# Mutating a minibinder against a plasmid stabilization system protein

The target is a plasmid stabilization system protein from Verrucomicrobiota.

Target sequence: MGGYEVFMHLTVLESVPKSGAQRQRIMNFIRSLREKPDTPGDFLDKDTSLRVRQVKIVGDYAITYWVDAPVKAVMVVDVRLADN

Starting minibinder: SNDPNSIYIPVGDDDEIEKALDLLVDKFLANGLKKDDEIFKRIVRIIKNGFDYPYPDAEYLKKLKKKAKKRKKKKQ

Every structure and binding outcome here is a computed prediction, with no experimental measurement behind it.

## Step 1: V11I and L21I

With V11I and L21I in the binder, predicted binding is essentially unchanged, and the starting design remains the running best. Binder residue 11, just past the first strand, keeps its backbone hydrogen bond to target Val6 and still nestles against target Met8, Ile30 and Arg31, trading Phe7 for Arg34. In the binder's first helix, Ile21 only grazes target Leu13, where Leu21 rested. These conservative swaps seem tolerated, though their effects could also cancel.

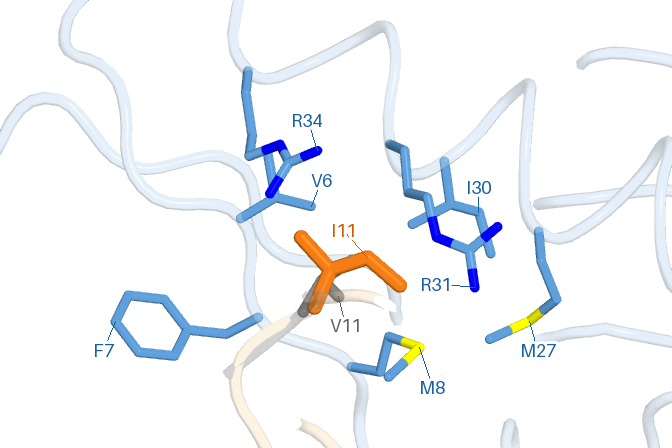
V11I, with the old side chain in gray, the new one in orange and target residues including Val6, Met8, Ile30 and Arg31 in blue. Only one of the repeated predictions is pictured each time, with dashes for its possible hydrogen bonds; the text goes by what most predictions agree on, which may be fewer bonds.

## Step 2: I9A and F51Y

Together, I9A and F51Y are predicted to impair binding severely, and neither is kept. In the running best, binder Ile9 pairs its strand backbone with target Met8 and leans on target Leu13, while binder Phe51 lies against target Arg23. The variant cannot be placed reliably. Alanine may leave too little hydrophobic surface to cover Leu13, but the tyrosine could share the blame.

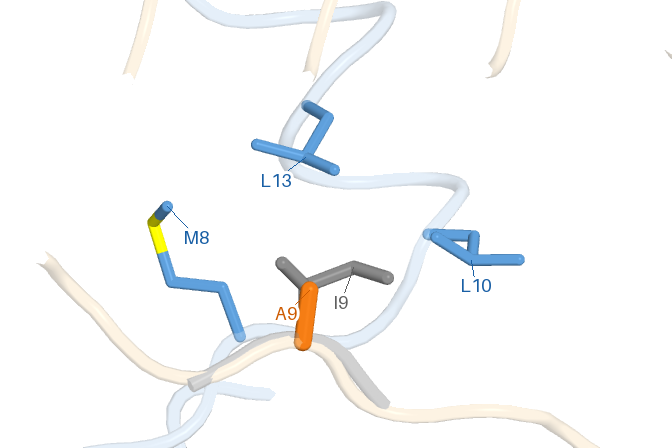
I9A beside target Met8, Leu10 and Leu13.

## Step 3: D13R and R42Q

The pair D13R and R42Q is expected to hurt and is dropped. Binder Asp13, in a loop, only brushes target Arg31, whereas Arg42, on the binder's second helix, touches target Leu10 and forms a salt bridge with target Glu14. The variant's pose is uncertain, but charge offers a plausible reading: glutamine cannot supply that bridge, and the new arginine may be repelled by target Arg31.

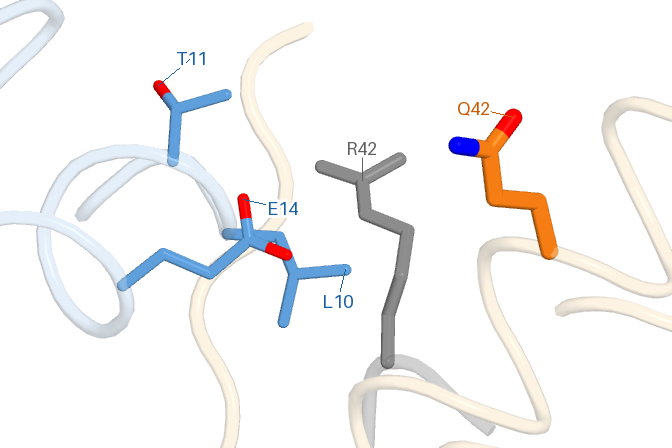
R42Q, with the variant laid onto the earlier design's pose, near target Leu10, Thr11 and Glu14.

## Step 4: P10A and F51L

P10A with F51L comes out about level in the prediction, so the running best stands. On the binder's strand, alanine meets target Phe7 as proline did. Binder Leu51 gives up the phenylalanine's contact with target Arg23 and finds no lasting replacement, which suggests that this loop contact contributes little.

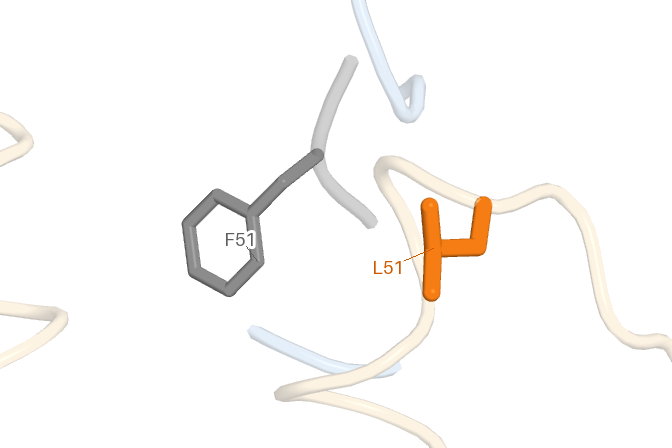
F51L, with the old binder laid onto the new pose and no target residue near enough to draw.

## Step 5: L21P and I46M

Introducing L21P and I46M is predicted to diminish binding, and both are discarded. Binder Leu21 normally touches target Leu13, and Ile46, on the binder's second helix, covers target Leu10, Leu13 and Glu14. No dependable pose emerges for the variant. Proline lacks an amide hydrogen and may distort the binder's first helix, while flexible methionine may fit less snugly than isoleucine.

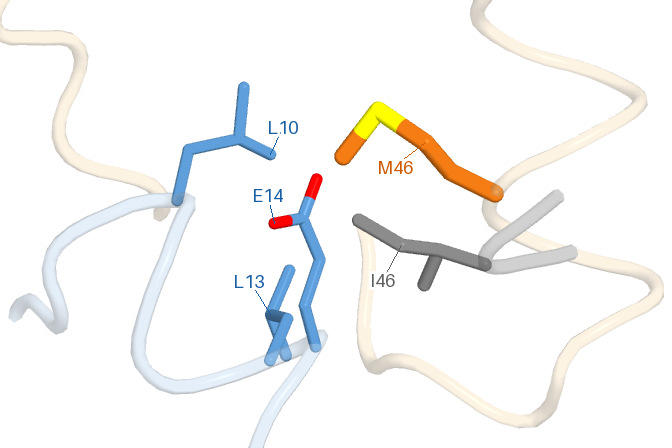
I46M with target Leu10, Leu13 and Glu14.

## Step 6: I9V and N49P

Together, I9V and N49P are predicted to boost binding greatly, and this variant becomes the running best. Binder Val9 preserves the backbone hydrogen bond to target Met8 and the contact with target Leu13. In a binder loop, Pro49 settles against target Lys18, which asparagine scarcely reached, and binder Val11 exchanges target Phe7 for Arg34.

These changes look modest for so large a gain. Valine suits a strand, and proline may stiffen the loop in a useful shape, but neither can be credited alone.

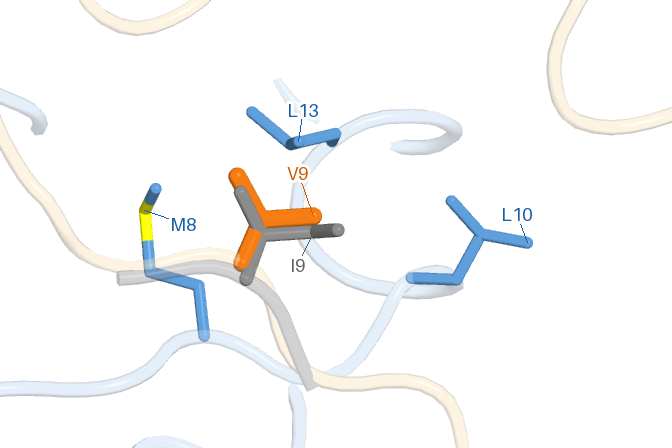
I9V next to target Met8, Leu10 and Leu13.

## Step 7: P4L and K19R

Adding P4L and K19R gives a design that comes out behind in the prediction and is set aside. Near the binder's N-terminus, Leu4 gains a backbone hydrogen bond to target His9, where proline had no stable contact. Binder residue 19, in the first helix, has no persistent target partner as lysine or arginine. The contacts do not explain the loss.

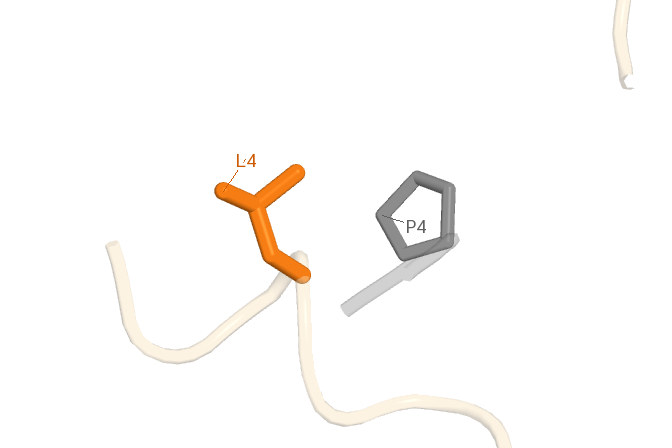
P4L, with the old binder laid onto the new pose and no target residue within drawing range.

## Step 8: K19R and P49E

With K19R and P49E, predicted binding is sharply reduced, so the step 6 design stays. Binder Glu49 keeps contact with target Lys18 and even adds a salt bridge to it, while binder Arg19 remains unengaged. Binder Val11 slips back from target Arg34 to Phe7. An exposed salt bridge may be poor compensation for proline's rigidity, although K19R could also carry a cost.

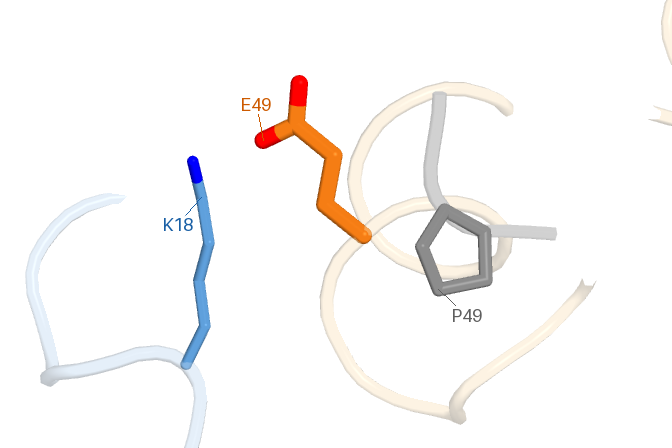
P49E and target Lys18, with the old binder laid onto the new pose.

## Step 9: G12Q and D14Y

G12Q and D14Y are expected to hurt badly and are not carried forward. In the running best, the backbone of binder Gly12 hydrogen-bonds to target Arg31, and binder Asp14 pairs with target Arg23. Both interactions disappear as the pose shifts: Gln12 skims target Glu5, and Tyr14 lies among target Met8, Leu13, Val16 and Met27.

Binder Asp15 picks up both arginines, but binder Val9 loses target Leu13, and binder Val11 loses target Ile30 and Arg31. The added bulk seems to displace the existing hydrophobic fit.

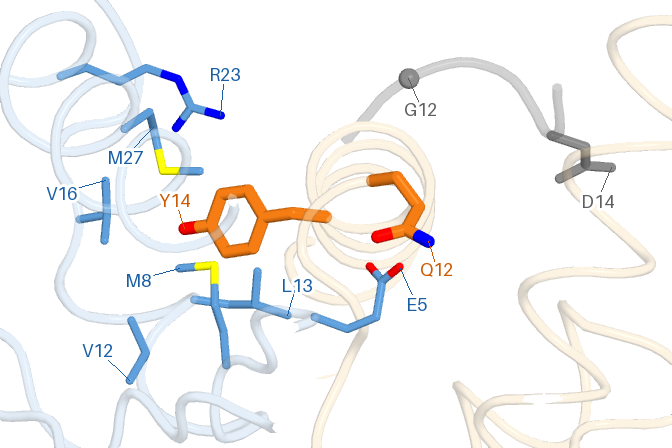
D14Y and G12Q, with the old binder laid onto the new pose, among target residues including Glu5, Met8, Leu13, Arg23 and Met27.

## Step 10: P10M and R42N

The combination of P10M and R42N comes out far behind in the prediction, leaving the running best in place. Binder Met10 reaches target Glu5 as well as Phe7, but binder Asn42 loses the arginine's hold on target Leu10 and Glu14. The pose moves, forming other salt bridges while separating binder Val9 from target Leu13 and breaking binder Gly12's bond to target Arg31. Short, neutral asparagine is probably a poor substitute, though methionine may also drive the shift.

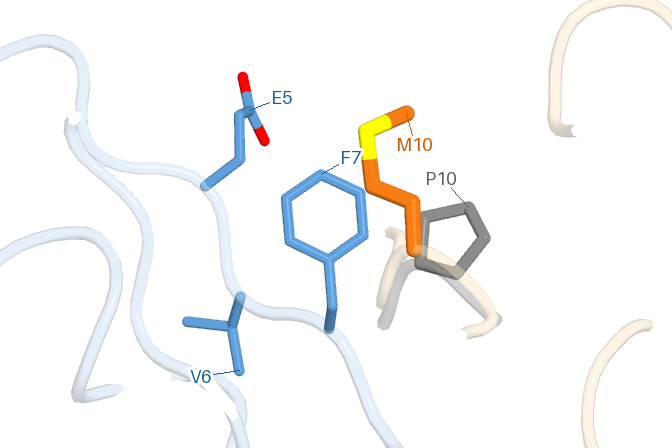
P10M alongside target Glu5, Val6 and Phe7.

## Step 11: D14G and P49V

D14G plus P49V is predicted to diminish binding markedly and is rejected. Binder Gly14 forfeits the salt bridge to target Arg23, and binder Val49 touches target Glu14 instead of Lys18. Binder Asp13 and Glu16 pair with target Arg34 and Arg31, respectively, but binder Val9 leaves target Leu13 and binder Ile17 leaves target Met8. Glycine may loosen the helix just as removing proline loosens the loop.

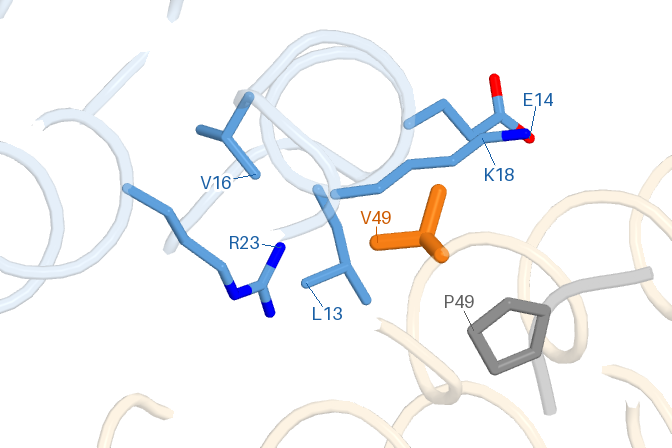
P49V, with the old binder laid onto the new pose, near target residues including Glu14 and Lys18.

## Step 12: N5A and K69E

N5A and K69E are predicted to improve binding, and they join I9V and N49P in the running best. Binder Asn5 only brushed target His9, and alanine makes no consistent contact. Residue 69, on the binder's third helix, has no steady target partner before or after. Elsewhere, binder Asp14 gains a hydrogen bond to target Gln24. The benefit may be indirect, perhaps through conformation or overall charge; the contacts at the mutated sites do not account for it.

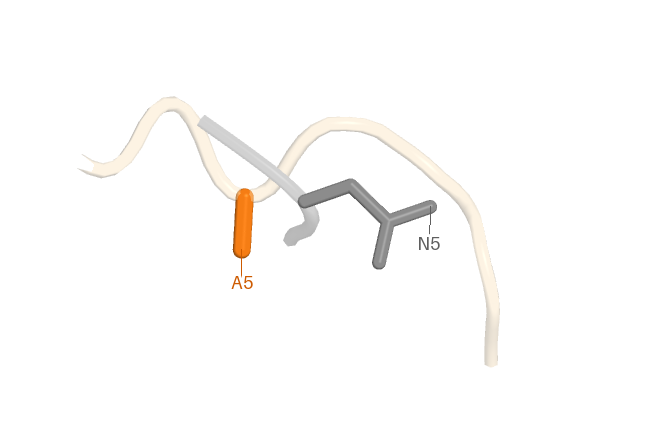
N5A, with no target residue close enough to be shown.

## Step 13: Y8M and D13R

Predicted binding is greatly reduced by Y8M with D13R, so the step 12 design holds. Binder Tyr8 spreads from the strand across target Phe7, Met8, His9 and Met75, while binder Asp13 sits at the fringe of target Arg31. The variant has no trustworthy pose. Losing the broad aromatic ring and placing like charges together are both plausible causes.

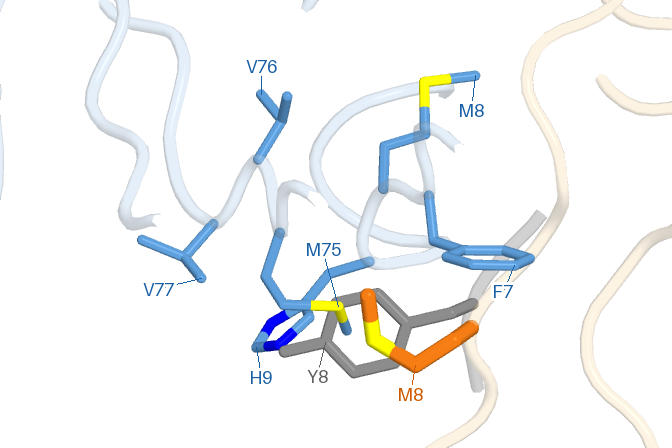
Y8M with target residues including Phe7, Met8, His9 and Met75.

## Step 14: Y8M and K19R

Paired with K19R, Y8M is predicted to impair binding heavily, and the pair is dropped. The binder's new methionine retains target Phe7, Met8 and His9 but misses Met75, and binder Arg19 again finds no stable partner. Binder Asp14 loses its bond to target Gln24, and binder Arg42 leaves target Leu10. Methionine may be an incomplete replacement for the ring, though K19R clouds the comparison.

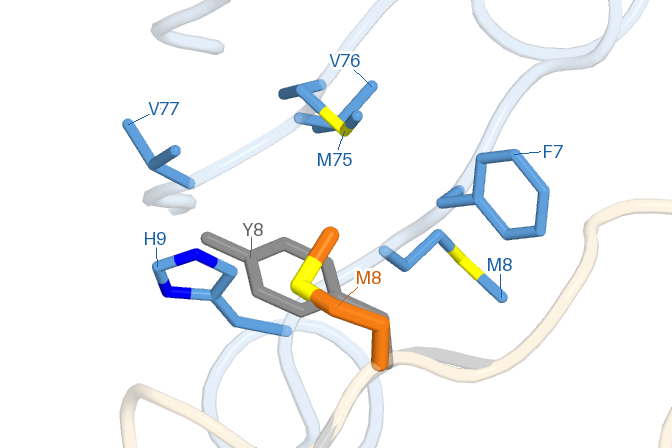
Y8M near target Phe7 to His9 and Met75 to Val77.

## Step 15: Y8M and R42N

Y8M combined with R42N is expected to hurt substantially, and the running best is retained. The mutations remove both the binder's ring over target Phe7, His9 and Met75 and its positive charge beside target Glu14. The variant cannot be positioned with confidence, but weakening separate anchors at once would fit the outcome.

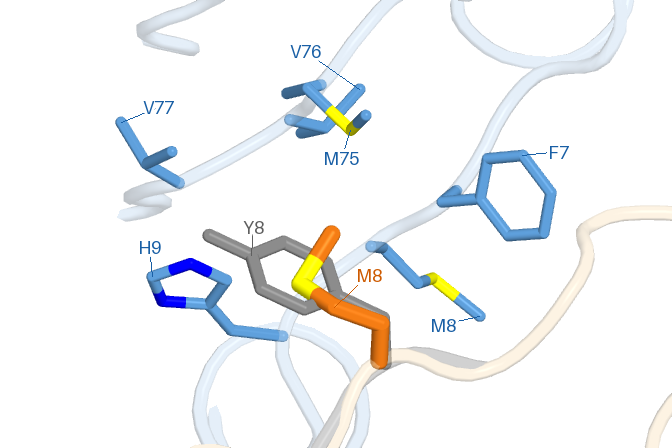
Y8M and nearby target residues, among them Phe7, His9 and Met75.

## Step 16: Y8M and P49E

The variant carrying Y8M and P49E comes out far behind in the prediction and is not kept. Here methionine reaches the same target residues as tyrosine, Met75 included. Binder Glu49 touches target Lys18, whereas Pro49 no longer has a steady contact in the running best. Binder Asp14 gains a salt bridge to target Arg31 but loses Gln24.

The contacts explain little of this drop. Any advantage of tyrosine probably lies in its flat, rigid shape, and any advantage of proline in its effect on the loop.

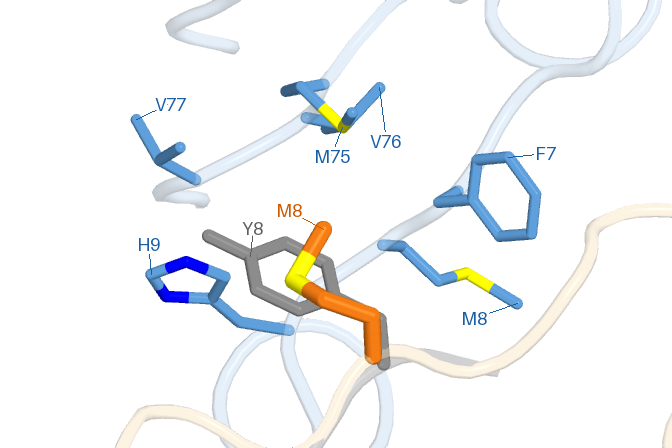
Y8M beside target Phe7, Met8, His9 and Met75 to Val77.

## What this target wants from a binder

The overall best is the step 12 design, carrying N5A, I9V, N49P and K69E. It is predicted to bind far better than the start, and its interface is modelled with confidence.

Final sequence: SNDPASIYVPVGDDDEIEKALDLLVDKFLANGLKKDDEIFKRIVRIIKPGFDYPYPDAEYLKKLKKKAEKRKKKKQ

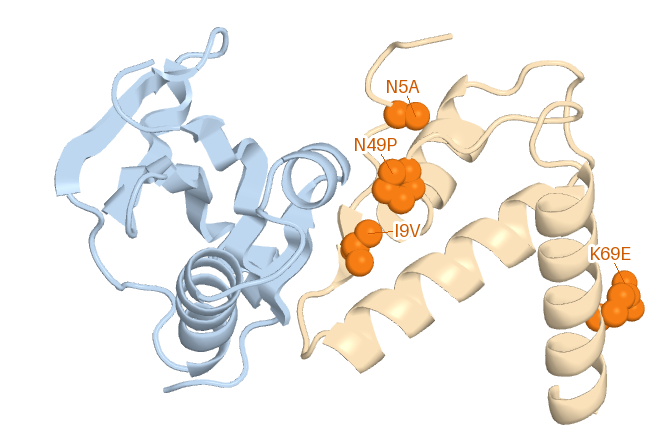
The whole final complex, with the target in pale blue, the binder in pale orange and the side chains that differ from the start as orange spheres.

The predictions favor a binder strand that pairs with the target's own, with backbone hydrogen bonds from binder residues 7, 9 and 11 to target Leu10, Met8 and Val6. Along it, they favor aromatic Tyr8, valine at 9, a compact proline or alanine at 10, and valine or isoleucine at 11. Hydrophobic Ile17, Ile43 and Ile46 on the binder's helices cover the patch formed by target Met8, Leu10 and Leu13.

Around that core, the favored binder keeps Gly12 beside target Arg31, acidic Asp14 facing target Arg23 and Gln24, long, basic Arg42 reaching target Glu14, and proline in the loop at 49.

Because the mutations come in pairs, each individual preference is an inference. With that caution, the predictions disfavor replacing the binder's Tyr8 with methionine, trimming position 9 to alanine, crowding positions 12 and 14, neutralizing Asp14 or Arg42, placing arginine at 13 or 19, or putting proline inside the first helix. They also favor preserving the hydrophobic fit over collecting new salt bridges, which repeatedly appear in designs predicted to bind far worse.